Side-chain replacements in a minibinder for a Rhizobium tropici MftR domain protein

The starting design is a 66-residue minibinder that lays two helices against a mostly helical surface of its target, the MftR C-terminal domain-containing protein from Rhizobium tropici. All structures here are computer models, and all effects on binding are predicted from them rather than measured.

Target sequence: MLTDAVRKASDESTPLVAARNAVLRVCNAIPSSEMIELDRLMRTSPSVQARKQVFYVQQEDEIYTALRERWPEPERSMALRTVAMLAVGAMRIAGDIFTQENGERPLAELLENIFRSVASEIR

Starting design: SSSGGDAEADARRLAFLRPVMRRLRPLIRRLVRLAETGIHAPELYYIVGFLEEILGTFQREARALM

Predicted structure:
């Protein structure tokens, strides 16, 4: 599913933009009230937190695979894996902040702020 | 470990699992209904798949504890 979003990204997208937009589509799909309820359910169990980490690893692999399908040059593989890691890492951090704020700001807004912050620091 | 300790741990785990499953099922149903409108359907089914995997694991665990 995430791989479909990366595959459908515009031809002018960079790998980072494609990955960012893919994770943003997921964030934007769930209404805020449902995200708050989901967050509350997930906070209550160490076993759910452990499965969430497996889910993040699966997301990273899916994004990386889709990036490789679009940009198949072998010399880019390390960079594409790093891009996938960054997109999922941003999602994880946005999720942590969403939890800390009890859903006060939408998850997608937090995620956008993180990508902007990364862009400003990489220079 | 003692049988009393094992039974108490099982009871605590079951007391945790039941409310979580009770709230998780309706959440999944609401997300499926939303996906059926077509808007954000691939993203919503992706999330539903993750939640259904969690629910299934909890259901099997709860059955084993009863």
């Amino acid at each position: 599913m995430l791989t479909d979003a990366v595959r459908k990204a515009s031809d002018e997208s960079t790998p980072l933009v494609a990955a960012r937009n893919a994770v943003l589509r997921v964030c934007n799909a769930i209404p805020s009230s449902e995200m708050i309820e989901l967050d509350r359910l997930m906070r209550t169990s160490p076993s759910v937190q452990a499965r969430k980490q497996v889910f993040y690893v699966q997301q990273e692999d899916e994004i990386y695979t889709a990036l490789r399908e679009r940009w198949p040059e072998p010399e880019r593989s390390m960079a594409l894996r790093t891009v996938a890691m960054l997109a999922v890492g941003a999602m994880r951090i946005a999720g942590d902040i969403f939890t800390q704020e009890n859903g006060e700001r939408p998850l997608a807004e937090l995620l956008e702020n993180i990508f902007r912050s990364v862009a400003s620091e990489i220079r | 470990s003692s049988s009393g300790g094992d039974a108490e741990a099982d009871a605590r785990r079951l007391a945790f699992l039941r409310p979580v499953m009770r709230r998780l099922r309706p959440l999944i149903r609401r997300l499926v209904r939303l996906a059926e409108t077509g808007i954000h359907a691939p993203e919503l089914y992706y999330i539903v798949g993750f939640l259904e995997e969690i629910l299934g694991t909890f259901q099997r665990e709860a059955r084993a504890l009863m």

Binder helix 1 runs past target P31, E34, E37, L38, L41 and T44, with binder R23 and R30 forming salt bridges. Helix 2 covers target V26, A29, I30, M42, V48 and F55, and makes polar contacts with R25 and E62. Each step alters the working design, meaning the best so far, and every replacement is in the binder.

1. Q: Binder R60, in helix 2, has no steady contact with the target. What does the charge reversal R60E do?

A: The variant ranks about level with the starting design, which is kept. E60 finds no partner either, so charge here probably matters little to the interface.

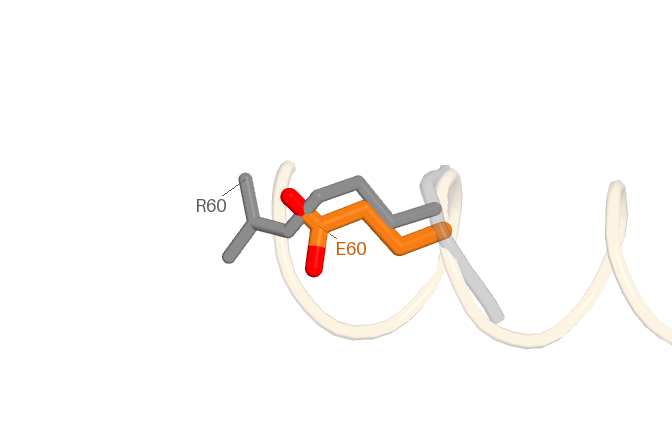
R60E, with no target residue near enough to draw; close-ups show the old side chain in gray, the new one in orange and target residues in blue. Only one of the repeated predictions is pictured each time, with dashes for its possible hydrogen bonds; some don't hold up in repeat predictions, and the text doesn't count them.

2. Q: Binder P19 lies in helix 1 and makes no lasting target contact. How does P19E fare?

A: It is predicted to strengthen binding and joins the working design. E19 also stays clear of the target, but binder L27 trades target E34 for E37, while binder E53 forms a salt bridge with target R51 and binder I54 packs against it. Proline lacks the backbone NH that a helix uses for hydrogen bonding, so removing it may help the binder settle.

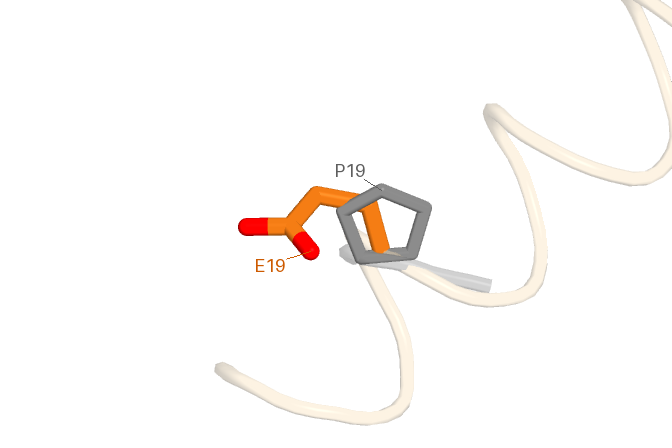
P19E, with no target residue close enough to show.

3. Q: Binder L27, in helix 1, rests against target E37 and L38. What follows from the larger, aromatic side chain of L27F?

A: The replacement is computed to be unfavorable, and leucine stays. F27 keeps those partners and adds target E34, but binder L31 loses its contact with E34. The ring may displace a neighbor's packing without improving the overall fit.

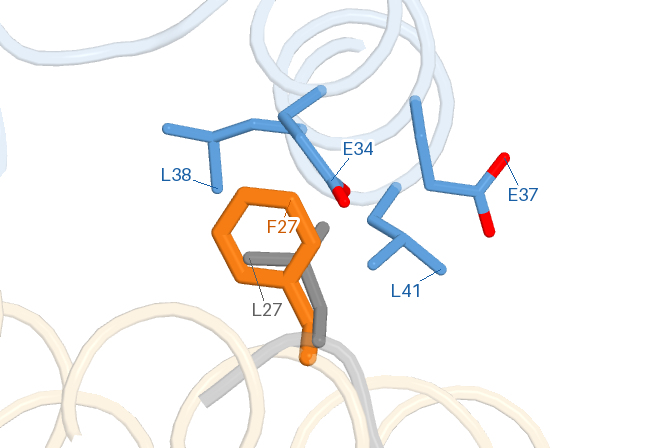
L27F beside target E34, E37, L38 and L41.

4. Q: Binder E43, in helix 2, lies against target R25, V26 and A29 and forms a salt bridge with R25. What is the effect of E43S?

A: Predicted binding weakens greatly, so the variant is dropped. The model cannot place it on the target with confidence. Short, neutral serine presumably supplies neither the charge pairing nor the packing of glutamate.

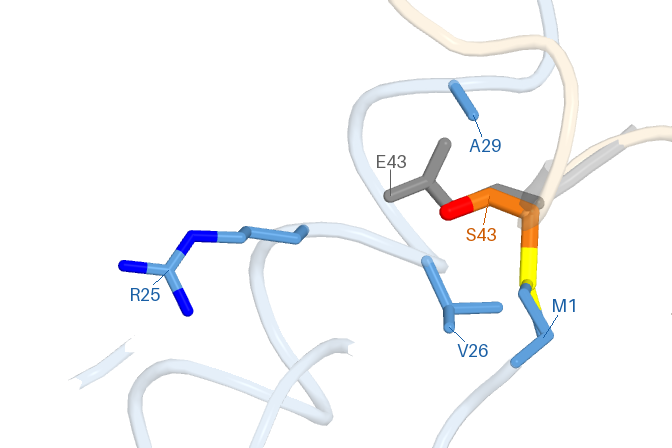
E43S with target M1, R25, V26 and A29.

5. Q: Binder L44, in helix 2, touches target A29 and I30. How does L44F compare?

A: It ranks far lower and is discarded. The binder shifts, and F44 touches only A29. Binder L24 moves from target L41 to L38, while binder L27 and L31 lose target E37 and E34, respectively. The ring seems too bulky for the original seating.

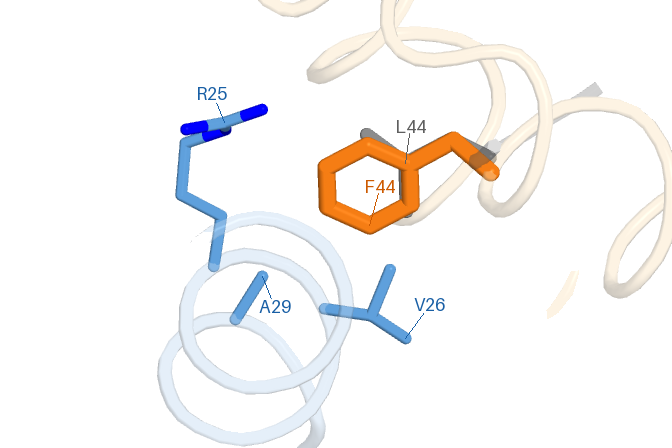
L44F near target R25, V26 and A29, with the earlier binder overlaid on the variant's pose.

6. Q: With E19 now present, binder R60 still has no steady target partner. What does R60E do in this setting?

A: Expected affinity is essentially unchanged, and R60 remains. E60 stays out of contact. Elsewhere, binder Y46 gains packing with target E62 and binder F50 with target R51, a reminder that extra contacts need not raise a design's rank.

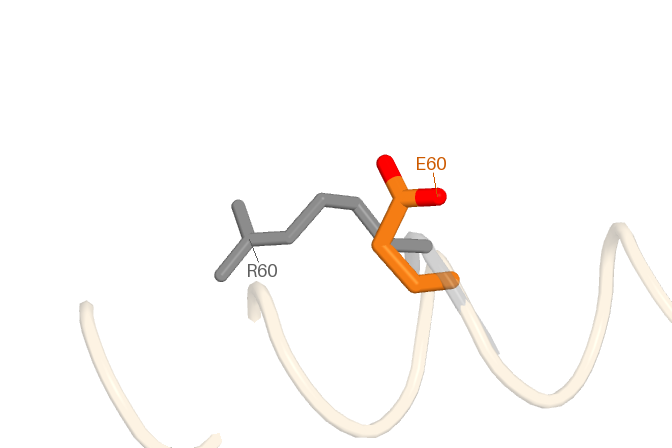
R60E in the design carrying E19, with no target residue in drawing range.

7. Q: Binder Y45, in helix 2, does not engage the target consistently. What comes of Y45R?

A: The replacement is computed to be neutral and is not adopted. R45 makes no steady contact either, which probably explains why such different side chains serve equally well.

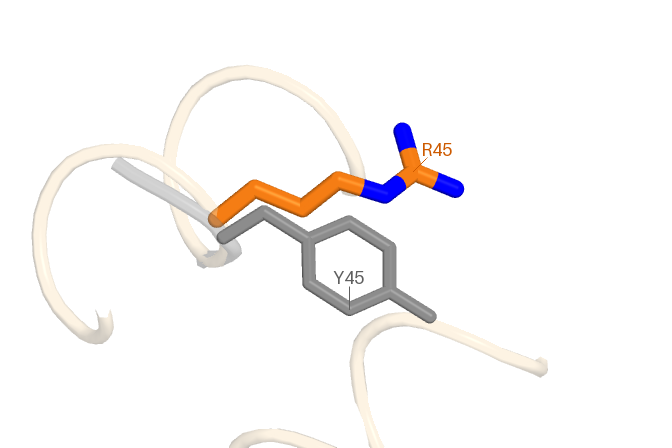
Y45R, with no target residue near enough to appear.

8. Q: Binder I47, in helix 2, packs against target V26 and I30. I47L keeps the size but moves the branch point. What happens?

A: Affinity is expected to fall sharply, and isoleucine is retained. No reliable bound arrangement emerges, so the new contacts are unknown. Isoleucine branches at its first side-chain carbon and leucine one carbon farther out, a shape this hydrophobic patch may not accommodate.

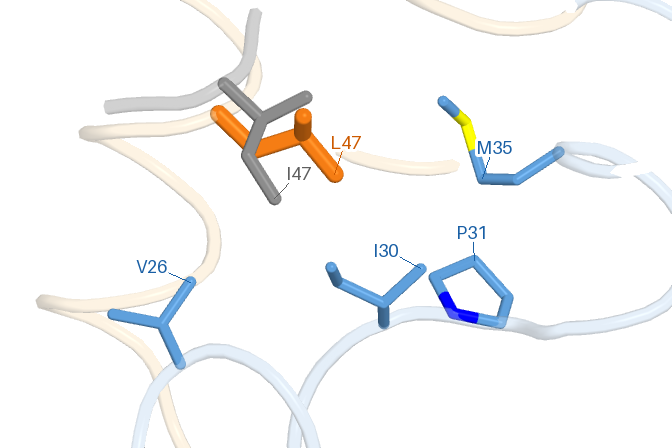
I47L among target V26, I30, P31 and M35.

9. Q: Binder L31, in helix 1, leans on target E34. What does the small, polar replacement L31S do?

A: It is computed to be strongly unfavorable and is set aside. The variant's position on the target becomes uncertain. Leucine can pack against the carbon portion of a glutamate and may also brace the binder's own helices, roles that serine would fill poorly.

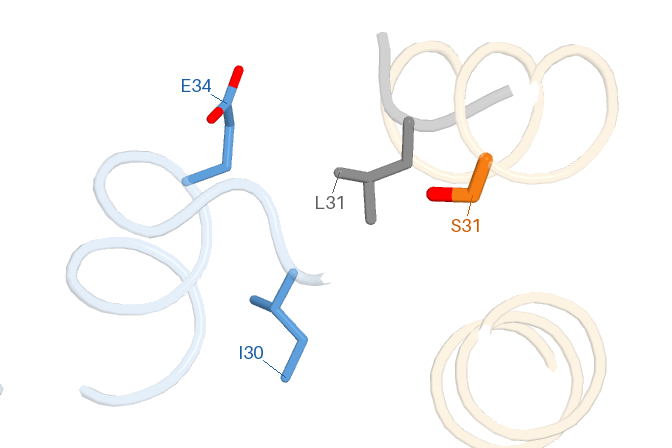
L31S next to target I30 and E34.

10. Q: Binder L27 still contacts target E37 and L38. How does an acidic side chain, L27E, fare?

A: This variant ranks lower, leaving the working design as it is. E27 hydrogen-bonds to target S32 and packs against E34, M35 and L38. Other contacts rearrange: binder R23 gains a salt bridge to target E34, but it and binder L24 lose target L41. Together with L27F, this suggests that leucine's size and neutrality best preserve the surrounding packing.

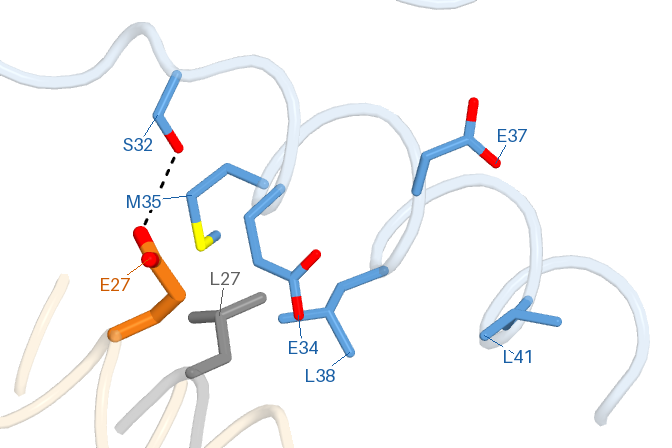
L27E with target S32, E34, M35, E37, L38 and L41.

11. Q: Binder R23, in helix 1, forms a salt bridge with target E37 and lies along L41. What is the result of R23M?

A: A large loss of affinity is predicted, so arginine stays. M23 merely grazes target R40. Binder R30 picks up a salt bridge to E37, evidently without compensating. Methionine is long but uncharged, and the position probably needs both reach and positive charge.

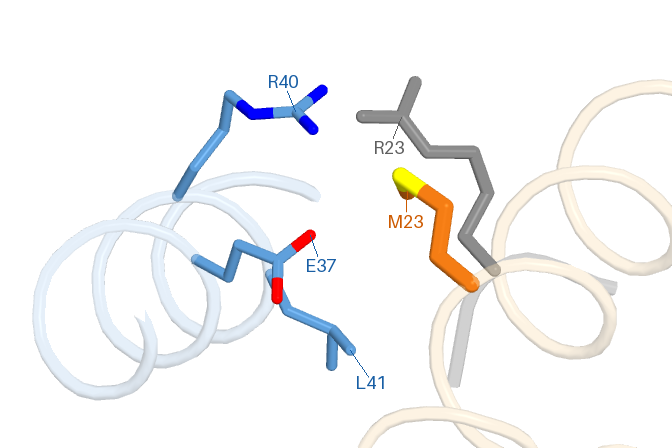
R23M near target E37, R40 and L41.

12. Q: Binder E43 pairs with target R25 and packs against V26 and A29. What does E43R do?

A: It ranks far below the working design and is rejected. The model gives no trustworthy placement. Arginine would put a positive charge beside target R25, and since serine also fares badly, the lost acidic partner is a likely common cause.

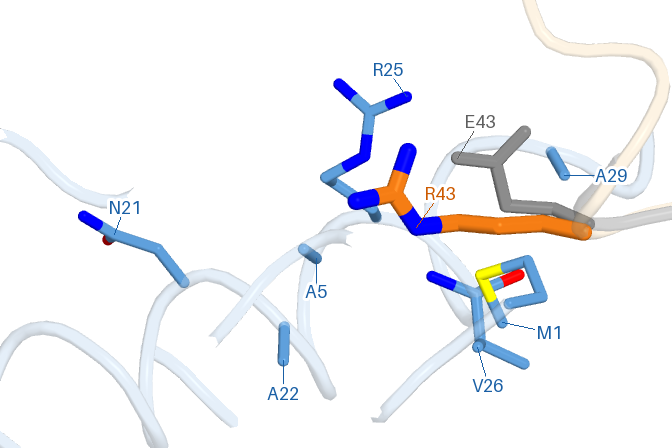
E43R overlaid on the earlier design's pose, with target residues including R25, V26 and A29.

13. Q: Binder L34, in helix 1, sits against target P31. How does L34K compare?

A: It is expected to reduce affinity and is not kept. K34 only brushes target A29 and P31, and binder R30 loses its packing against target E34. Flexible, charged lysine probably covers the nonpolar proline ring less well than leucine.

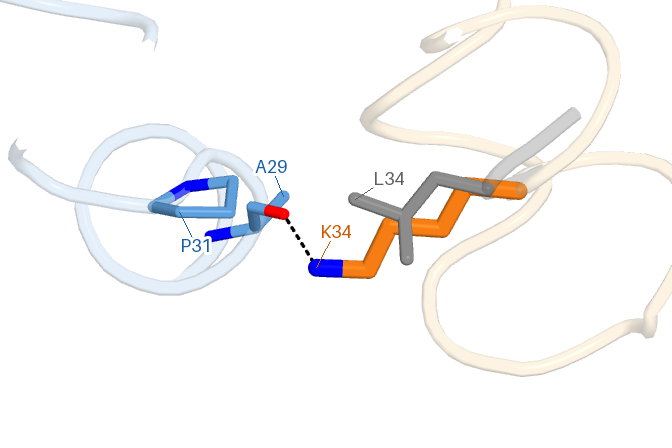
L34K beside target A29 and P31.

14. Q: Binder P26, within helix 1, has no steady target contact. What follows from P26A?

A: The replacement is predicted to strengthen binding greatly, and the working design now carries P19E/P26A. A26 itself remains out of contact. However, binder R13 gains a hydrogen bond to the backbone of target T44, binder L31 reaches target I30, and binder T57 meets target S47. Alanine favors helices, so a more regular helix 1 may present its side chains better.

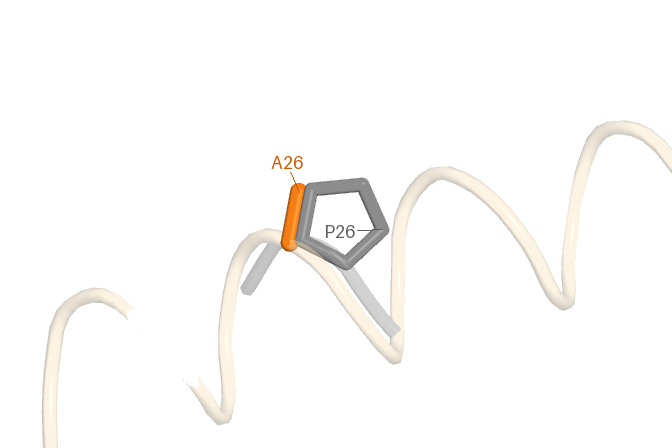
P26A, with no target residue close enough to draw.

15. Q: Binder F50, in helix 2, packs against target M42, K52 and F55. What does the added hydroxyl of F50Y do?

A: Predicted binding hardly changes, and F50 stays. Y50 keeps M42 and F55 but loses K52, while binder E43 loses target M1. The shared aromatic ring probably provides the packing that matters.

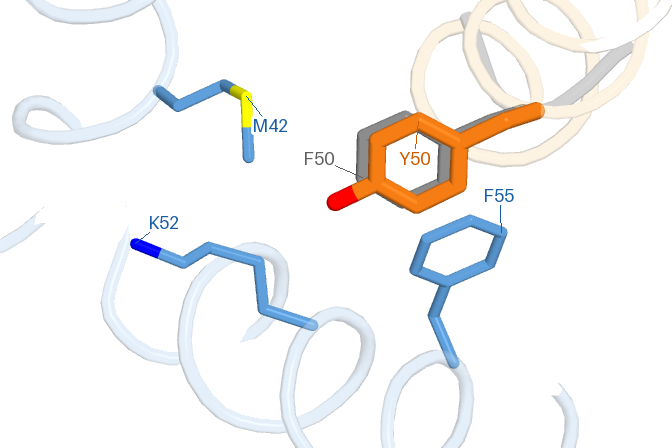
F50Y with target M42, K52 and F55.

16. Q: Binder P42, at the start of helix 2, just grazes target M1. What is the effect of P42D?

A: The two designs rank about equally, so proline remains. D42 makes the same marginal contact. Both residues suit a helix's first turn, which may be why this proline replacement differs from those inside helix 1.

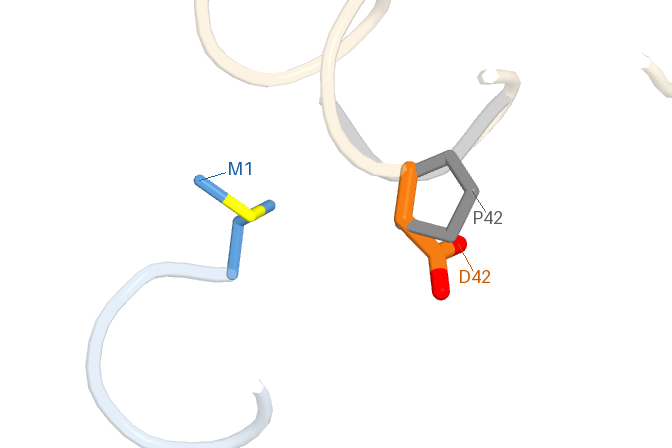
P42D near target M1.

17. Q: Binder I47 contacts target V26 and I30. How does the smaller side chain of I47V fare?

A: It is computed to make little difference and is not carried forward. V47 keeps I30 but loses V26, and binder L31 loses target I30. Valine shares isoleucine's branch point, so the contrast with I47L suggests that shape matters more than volume here.

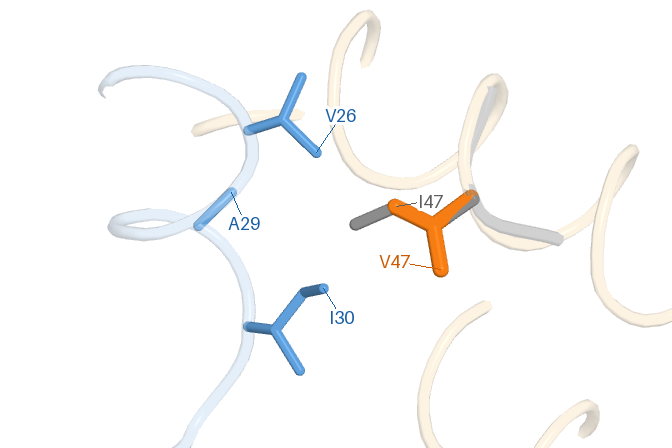
I47V with target V26, A29 and I30.

18. Q: Binder R30, in helix 1, packs against target E34 and forms a salt bridge with it. What does R30H do?

A: It is expected to reduce affinity substantially and is dropped. H30 has no steady partner. Binder R23 and L24 lose target L41, and binder L27 loses target E37, although some packing forms elsewhere. Shorter and mostly uncharged, histidine probably cannot hold helix 1 against this acidic patch.

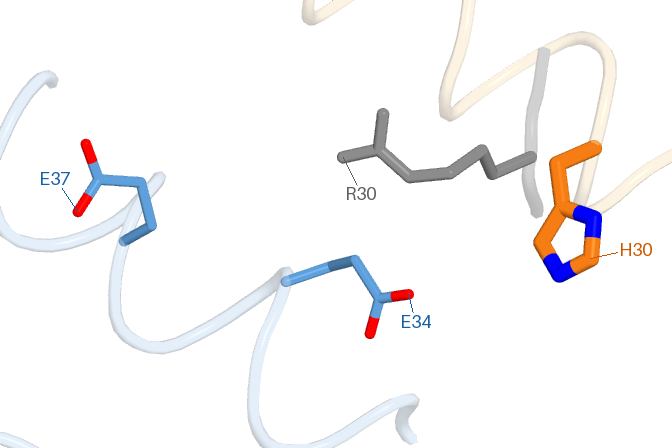
R30H beside target E34 and E37.

19. Q: Binder Y46, in helix 2, packs against target M1, L2 and F55 and hydrogen-bonds to E62. What comes of Y46D?

A: The variant ranks much lower, and tyrosine is kept. D46 loses those contacts and puts a negative charge near E62. Helix 1 also rearranges, losing its hydrogen bond to target T44. Lost aromatic packing and charge repulsion probably both contribute.

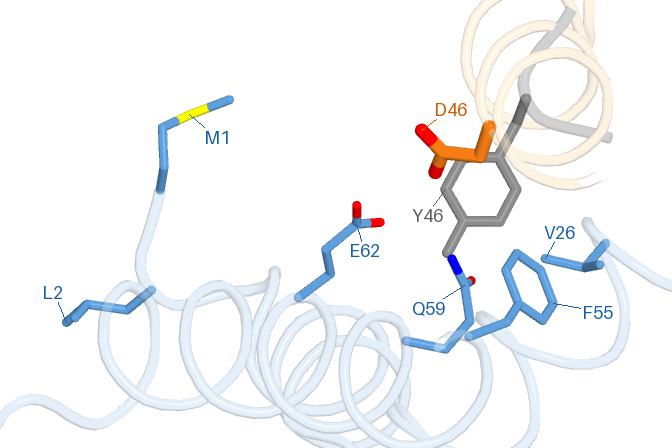
Y46D among target M1, L2, V26, F55, Q59 and E62.

The best design overall is P19E/P26A. It ranks far higher than the starting design, and its interface is modelled with confidence.

Final design: SSSGGDAEADARRLAFLREVMRRLRALIRRLVRLAETGIHAPELYYIVGFLEEILGTFQREARALM

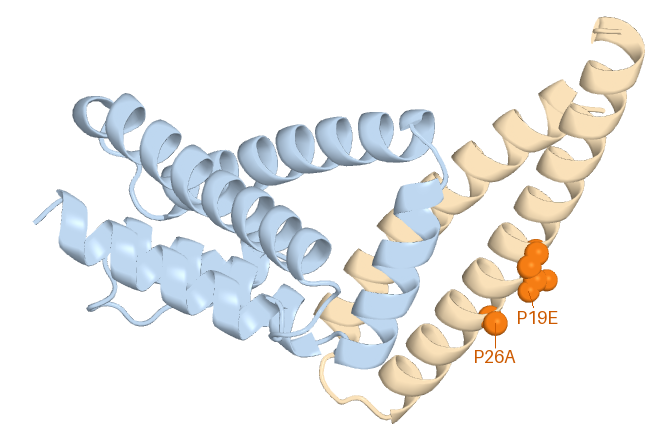
The final complex, with the target pale blue, the binder pale orange and the side chains that differ from the start shown as orange spheres.

For this target, the predictions favor a binder with complementary charges around closely fitted hydrophobic side chains. They favor binder R23 and R30 opposite target E37 and E34, and binder E43 opposite target R25. Binder Y46 offers both a ring for target M1, L2 and F55 and a hydroxyl for E62.

On the binder's packing face, the predictions favor leucine at 27, 31, 34 and 44, isoleucine or valine at 47, and phenylalanine or tyrosine at 50. Positions 42, 45 and 60 tolerate the replacements tried. The models argue against removing the charge pairs, adding phenylalanine at 27 or 44, using leucine at 47, making the packing leucines polar, or placing aspartate at 46. Finally, they favor glutamate at 19 and alanine at 26 over proline: both predicted gains arise at positions with no steady target contact, probably by improving the helix that presents the contacting residues.